# A nanobody against an alphaproteobacterial aldehyde-activating protein

The starting design is a 118-residue nanobody (VHH) that sits with all three CDR loops against its target, an aldehyde-activating protein from Alphaproteobacteria. Every structure and binding outcome here comes from computation, not from experiment.

Target sequence: MLISGQCLCGAVHYRGETEPQFQVKCYCTDCRKSSAAGHAAMMGFAREAIAVSGEVKEFHSRADSGTEVARAFCPICGSGIYSKNAAMPHLIFLRASTLDNPDLFAPQIVVWAARAPSWDPVAKGIQAFSEGPPRG

Starting design: QVQLVEYGGGSVQAGGYLRLSCVASGSLLSLFEIGWYRQAPGKERELVASIFFPDSTFYADSVKGRFTISRDNAKNTVYLQMNSLKPEDTAVYYCAAVAPRNLTERYWGQGTQVTVSS

Folding the sequences together gives this model.
């Protein structure tokens, strides 16, 4: 599979010739806010299989688990490009919204489904996990 | 709360083989990722091989062509077949998993020693 994408202004771009390890939609609050949408659409690849060109800026935060998450964006146009999750240090999570061919994204799983806002519902026919069952 | 128990460690001569097993407390099909890490004395843990939902695999360059990860979903068991072992493969091998409940959280087994003598 040939993968390519770029930010809105074109200053950051990536490419690779590989298959994704996984394809996920995440509805957690951090992903909602960092994607400026109801969810983040992410494709996971081996880091060494994806060449990223152009200057990115990374925002670092700590998840509730204590794990570092870095989210890279284009400093010129603000487009989110990828994230890195220290629990899976060999992977890069590309934002599917930046794909040159967006139809290559075929999500297999939804995580944090209980956080889906009413205007961005979880699609039928995809395996979905909430962060957990309701407390108590 | 995923519990993982490793089996099959031991000592072997260079060029030999071992098969490690990891038994999970729940269904493997409910995991986002399960696989093997290793840690040699004085080194950081490194990924060896893993399986991602639904069925993709990853191998570190140092083990490609020599190690094979596989699973038996009926037994909730993941295997690491290690062939053509080298002294550099000596390490504690850990089974590890990520559940889809929280992709930033990794669960670890207790580890099993693999020793390869020259």
């Amino acid at each position: 599979m040939l993968i390519s994408g770029q930010c809105l202004c074109g200053a950051v771009h990536y490419r690779g010739e590989t298959e994704p390890q996984f394809q996920v939609k995440c509805y957690c609050t951090d992903c909602r806010k960092s994607s400026a949408a109801g969810h983040a659409a992410m494709m996971g690849f081996a880091r060494e299989a994806i060449a990223v060109s152009g200057e990115v800026k990374e925002f670092h935060s700590r998840a509730d688990s204590g794990t570092e998450v870095a989210r890279a964006f284009c400093p010129i146009c603000g487009s989110g490009i990828y994230s890195k999750n220290a629990a899976m240090p060999h992977l890069i999570f590309l934002r599917a919204s930046t794909l040159d061919n967006p139809d290559l994204f075929a999500p297999q799983i939804v995580v944090w489904a209980a956080r889906a806002p009413s205007w961005d519902p979880v699609a039928k026919g995809i395996q979905a996990f909430s962060e957990g069952p309701p407390r108590g | 709360q995923v519990q993982l128990v490793e089996y099959g460690g031991g000592s072997v001569q260079a060029g030999g083989y071992l098969r490690l097993s990891c038994v999970a407390s729940g269904s493997l099909l409910s995991l986002f990722e399960i696989g093997w890490y290793r840690q040699a004395p004085g080194k950081e843990r490194e990924l060896v091989a893993s399986i991602f939902f639904p069925d993709s695999t990853f191998y570190a360059d140092s083990v490609k062509g020599r190690f094979t990860i596989s699973r038996d979903n009926a037994k909730n068991t993941v295997y690491l077949q290690m062939n053509s072992l080298k002294p550099e493969d000596t390490a504690v091998y850990y089974c590890a998993a990520v559940a889809p409940r929280n992709l930033t959280e990794r669960y670890w087994g207790q580890g099993t020693q693999v020793t390869v003598s020259s």

Residues are numbered sequentially along each chain, not by an antibody scheme. The binder's F32 in CDR1 and F52 and F53 in CDR2 cover a hydrophobic patch formed by target F22, M88, L91 and I109. Binder S56 and F58 meet target Q21, and F58 joins framework residue L47 against target H90. CDR3 touches target F129 and hydrogen-bonds to target S65, T67, N85 and A87.

Each design is made from the current lead, meaning the best design so far, and compared with it.

## The hydrophobic patch and its borders

The E33G variant is predicted to bind the target far worse. Binder E33, in CDR1, has no steady target contact, yet with glycine there the nanobody cannot be placed reliably. The contacts do not explain this, though glycine may loosen the backbone that positions neighbouring F32.

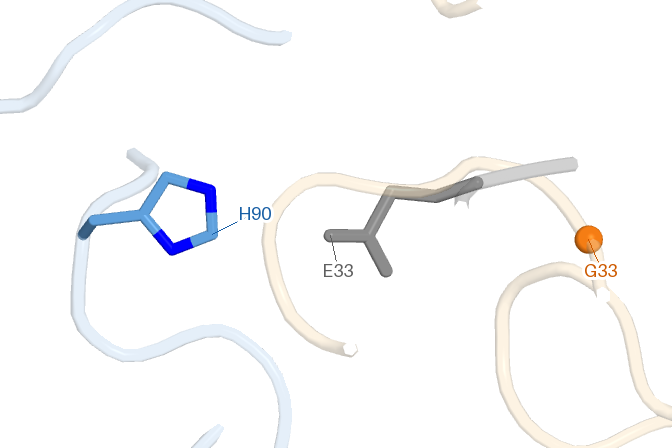
The E33G swap near target H90, with the old side chain in gray, the new one in orange and the target in blue. Throughout, dashed lines are the polar contacts of just the one model drawn; only those that persist from model to model count as bonds in the text.

Adding S56R and V98T to the binder should make binding much weaker. In the current lead, S56 in CDR2 hydrogen-bonds to the backbone of target Q21, and V98 in CDR3 grazes target M88. The variant has no dependable pose. Arginine may be too long to replace serine's close bond, but the effects of the two swaps cannot be separated.

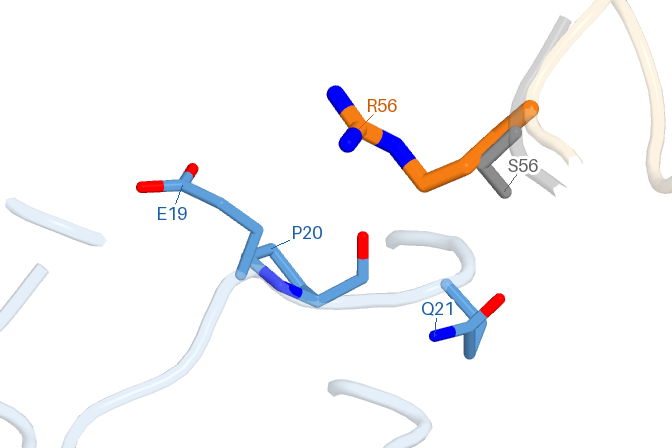
The S56R swap beside target E19, P20 and Q21.

If the binder is given P100W, it will likely bind the target far worse. Proline at this CDR3 position rests on target F129, while tryptophan leaves the docking uncertain. The large indole may be hard to fit here without disturbing the loop.

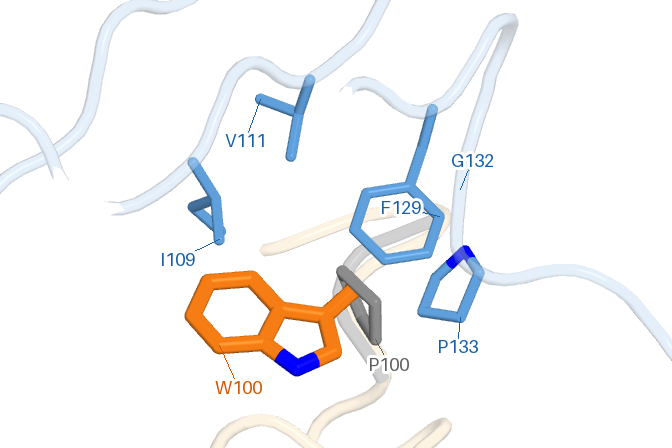
The P100W swap with target I109, V111 and F129.

Carrying F32W and F52L, the binder is expected to attach much less firmly. Binder F32 lies against target F22, M88 and I109, and binder F52 against target Q21, F22 and L91. Enlarging one ring and removing the other reshapes two contacts with target F22 at once, and no convincing complex forms. Either swap could be responsible.

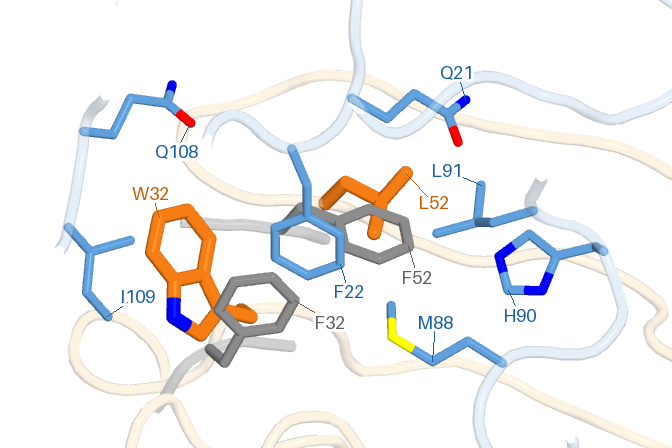
The F32W and F52L swaps around target F22, M88, L91 and I109.

The F32Y swap severely compromises predicted affinity for the target. Phenylalanine's contacts with the hydrophobic patch give way to an unresolved pose. Tyrosine adds only a hydroxyl, which suggests that the site lacks either the room or a polar partner for it.

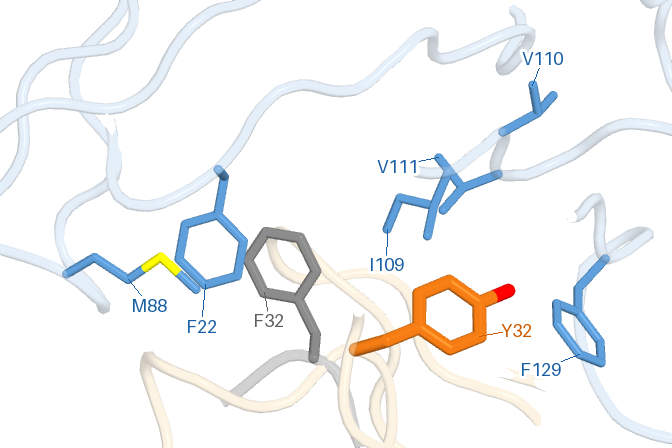
The F32Y swap among target F22, M88 and I109.

## CDR2 and CDR3 around the patch

With P54Y and T104S, modelled affinity for the target falls steeply. Binder P54, in CDR2, only brushes target Q108. Binder T104, in CDR3, fits against target A63 and T67, bonds through its backbone to target S65 and T67, and also bonds to S65 through its side chain. The variant cannot be docked with confidence. Serine drops a packing methyl group and tyrosine adds bulk, and either may contribute.

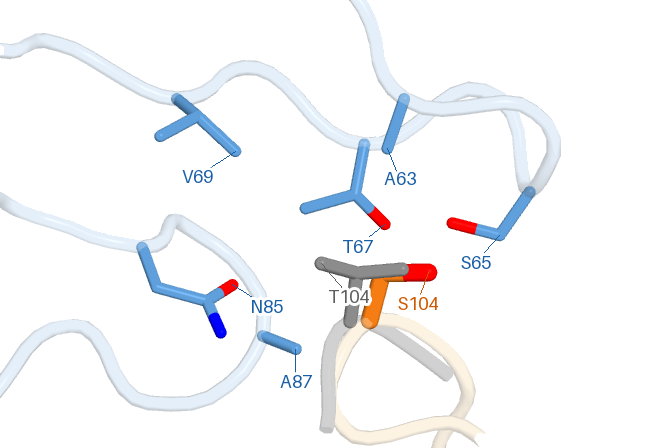
The T104S swap, laid onto the earlier design's pose, with target A63, S65 and T67.

The variant with F58Y and R101S is predicted to bind about as well as the current lead. Binder Y58 keeps the ring's contacts with target A46 and H90, loses target Q21 and gains a hydrogen bond to target E48. In CDR3, position 101 moves from target E131 to G132. The changes may be minor or may cancel, and the starting design stays in the lead.

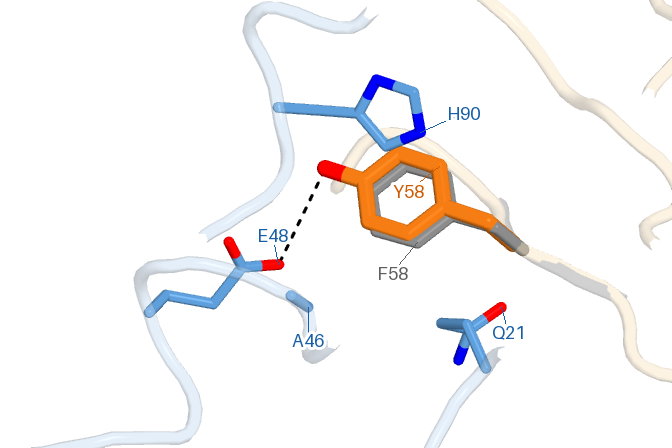
The F58Y swap with target Q21, A46, E48 and H90.

Adding P100M to the binder should make binding tighter. Methionine keeps proline's contact with target F129 and also reaches target I109. Its flexible, nonpolar chain probably adapts well to this edge of the hydrophobic patch. This design becomes the current lead, and M100 is carried forward.

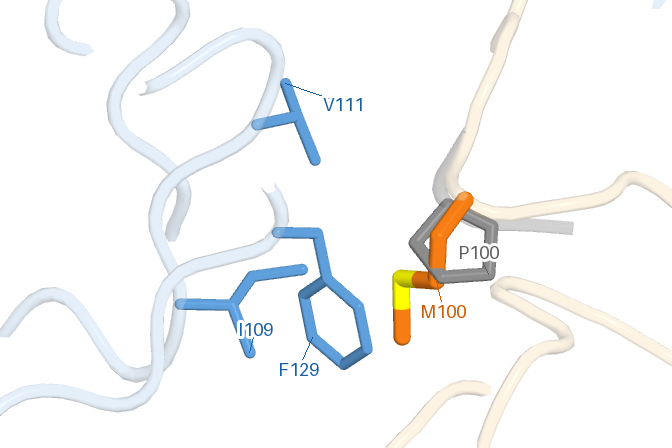
The P100M swap beside target I109, V111 and F129.

Given T104W, the binder will likely bind the target worse. The backbone bonds to target S65 and T67 survive, and the indole touches target A63, V69 and N85. However, threonine's side-chain bond to S65 and its packing against T67 are gone. The new surface apparently does not repay those losses, and T104 stays.

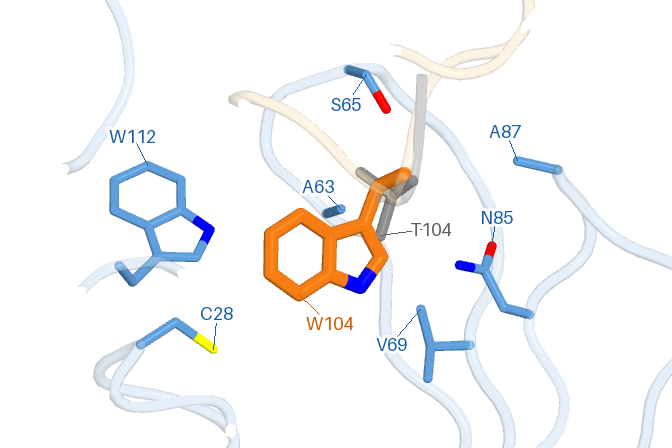
The T104W swap among target A63, S65, V69 and N85.

## Around target F22 and H90

Carrying F32I and F58W, the binder is expected to attach more firmly. Binder I32 touches only target F22, giving up target M88 and I109. Binder W58 leaves target Q21, stays against target H90 and hydrogen-bonds to target E48, which an indole NH can do and phenylalanine cannot. Binder E33 also gains a hydrogen bond to target H90. This design alone cannot apportion the benefit, and both swaps join M100 in the current lead.

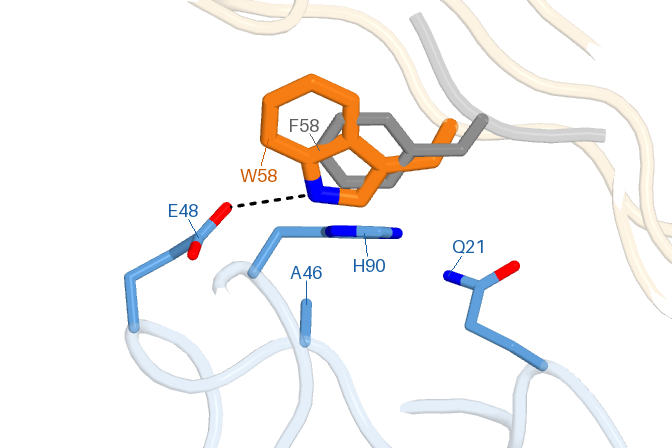
The F58W swap with target Q21, A46, E48 and H90.

The F52R swap greatly reduces computed affinity. In the current lead, binder F52 nests among target Q21, F22, H90 and L91, whereas arginine yields no trustworthy pose. Burying a charge in these largely nonpolar surroundings, while losing the ring, is the likely cost.

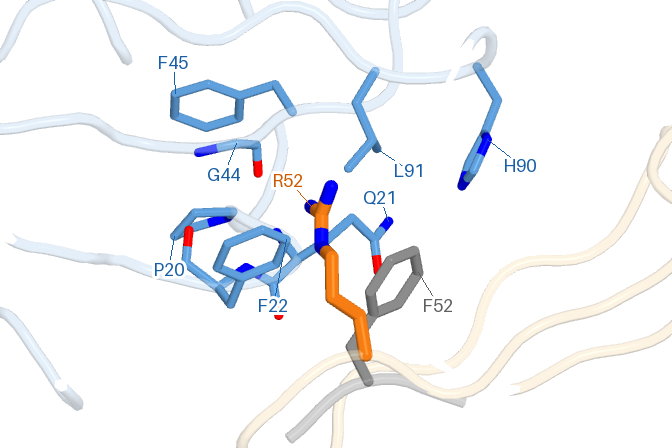
The F52R swap, laid onto the earlier design's pose, among target Q21, F22, H90 and L91.

## CDR3 near target V111 and W112

The N102P variant's predicted affinity drops sharply. Binder N102 touches target P133, while proline touches target W112 instead. In CDR2, binder F53 gains a contact with target Q127, but binder S56 and W58 lose their hydrogen bonds to target Q21 and E48. Proline's restricted backbone may bend CDR3 enough to shift the whole nanobody.

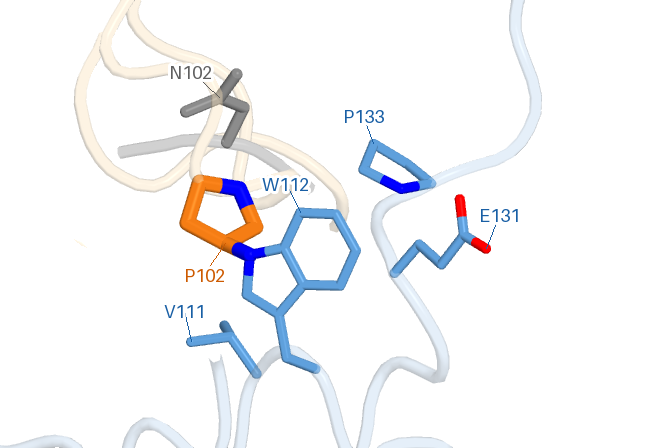
The N102P swap with target W112 and P133.

The L103Q variant is modelled as binding the target worse. Its backbone still bonds to target N85, while the side chain trades nonpolar contact with target V24 for a hydrogen bond to target W112. Binder F53 picks up target F22 and Q127, and binder W58 picks up target Q21 but loses its bond to target E48. The site seems to prefer a hydrophobic side chain even when a polar one finds a partner.

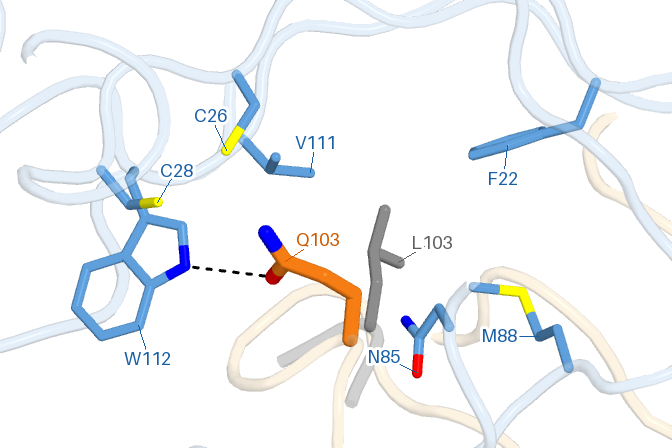
The L103Q swap among target N85, M88, V111 and W112.

Adding M100W should weaken binding. Tryptophan keeps methionine's contacts with target I109 and F129 and adds target V111, so the contacts alone do not explain the result. As with P100W, the rigid ring may strain the loop, although here the binder keeps a defined pose. M100 stays.

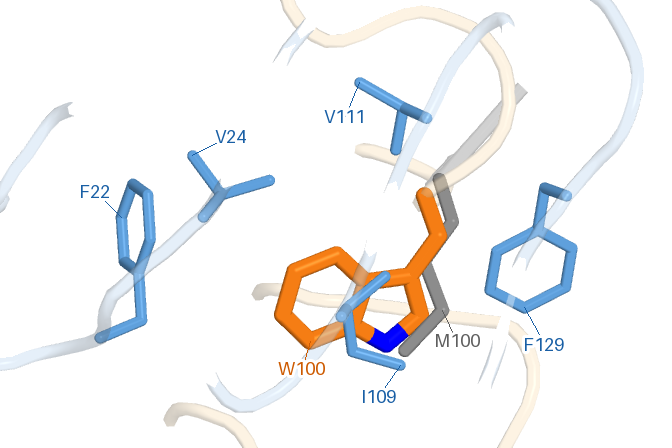
The M100W swap against target I109, V111 and F129.

## CDR2 at target Q21, Q108 and E48

If the binder is given P54N, it will likely bind the target better. Where proline only skims target Q108, asparagine hydrogen-bonds to it and to the backbone of target Q21. Nearby, binder F53 gains target F22, while binder F52 and S56 stop packing against target H90 and Q21, respectively. A short amide appears well suited to bridging these polar groups. N54 joins I32, W58 and M100 in the current lead.

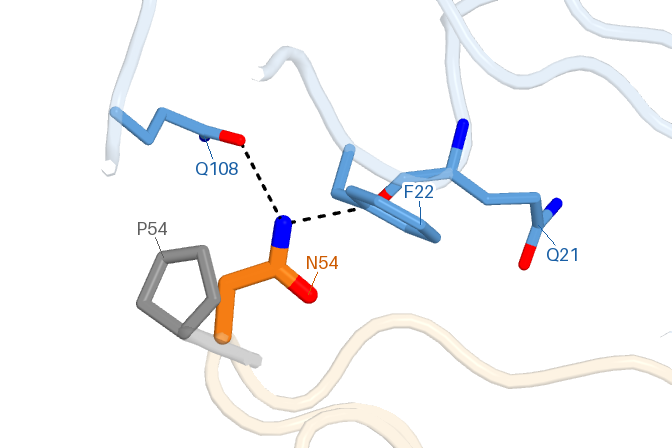
The P54N swap with target Q21, F22 and Q108.

Carrying W58Q, the binder is expected to attach less firmly. Glutamine still touches target H90 but loses the hydrogen bond to target E48. Although it can donate such a bond, it probably lacks the rigid, broad frame with which tryptophan holds its donor in place.

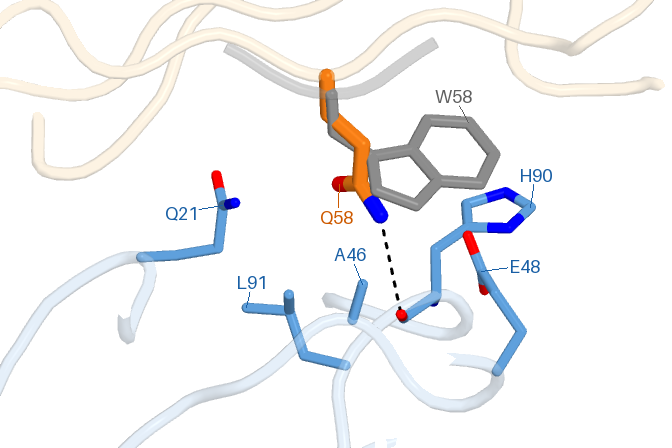
The W58Q swap near target A46, E48 and H90.

## CDR3 at target S65 and CDR1 at target F22

The E105R swap leaves predicted affinity about unchanged. Both side chains rest against target S65, and binder R101 gains a contact with target E131. Tolerance of a charge reversal suggests that charge matters little here. The swap is not carried forward.

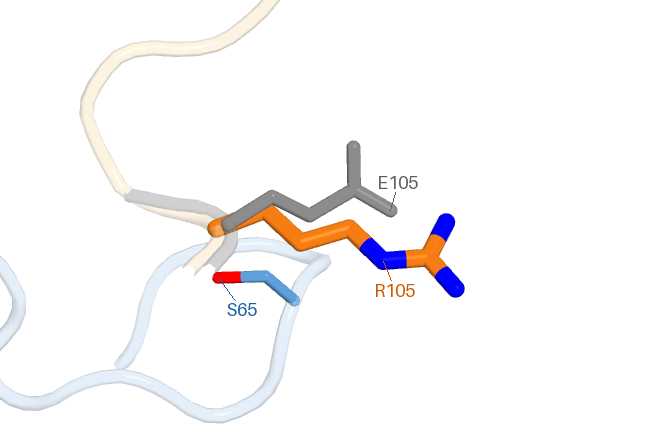
The E105R swap beside target S65.

With I32F, which restores the starting residue, computed affinity decreases. Isoleucine contacts target F22 and I109 in the current lead, whereas phenylalanine now holds no steady contact. Gains elsewhere do not compensate: binder E33 touches target M88, binder S50 bonds to target H90, and binder F52 regains that histidine. This isolates a preference for isoleucine in this background, perhaps because the other swaps leave less room for a ring.

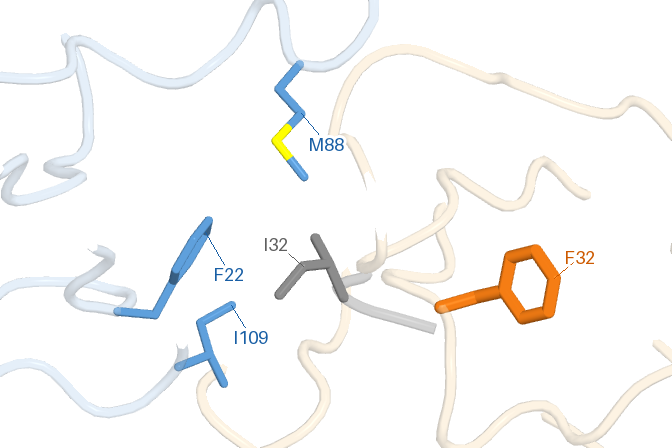
The I32F swap among target F22, M88 and I109.

## The whole interface

The best design carries F32I, P54N, F58W and P100M. It is predicted to bind far better than the starting design, and its interface is modelled with confidence.

Final design: QVQLVEYGGGSVQAGGYLRLSCVASGSLLSLIEIGWYRQAPGKERELVASIFFNDSTWYADSVKGRFTISRDNAKNTVYLQMNSLKPEDTAVYYCAAVAMRNLTERYWGQGTQVTVSS

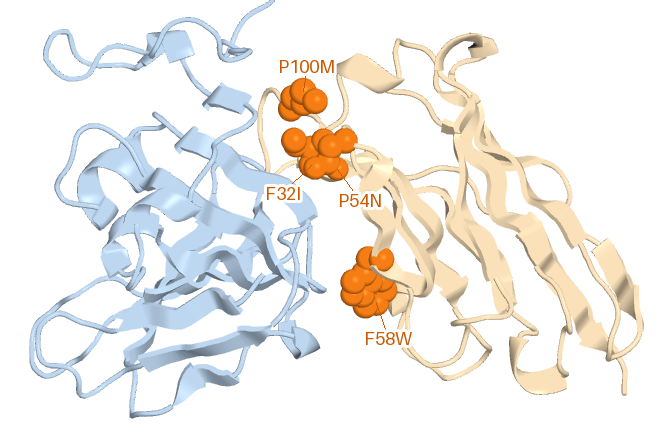
The whole final complex, with the target in pale blue, the binder in pale orange and the side chains changed by F32I, P54N, F58W and P100M as orange spheres.

The predictions favor a binder that covers the target's hydrophobic surface with nonpolar side chains of the right size. Binder I32, F52 and F53 gather around target F22 and extend to target L91 and I109. In CDR3, flexible M100 lies on target F129, and L103 meets target V111.

Around that core, they favor well-placed hydrogen bonds. These come from a short amide at binder position 54 for target Q21 and Q108, an aromatic donor at 58 for target E48 and H90, and threonine at 104 for target S65 and T67. Binder E33, which bonds to target H90, is worth keeping. So, probably, is binder S56, which bonds to target Q21 but is not tested alone. Binder position 105 accepts either charge.

On the binder, the predictions argue against glycine at 33, proline at 102, arginine at 52, glutamine at 58 or 103, and tryptophan at 100 or 104. At 32 they disfavor tyrosine, and also phenylalanine once the other swaps are in place. An added contact is no guarantee of gain, especially when it costs an existing hydrogen bond.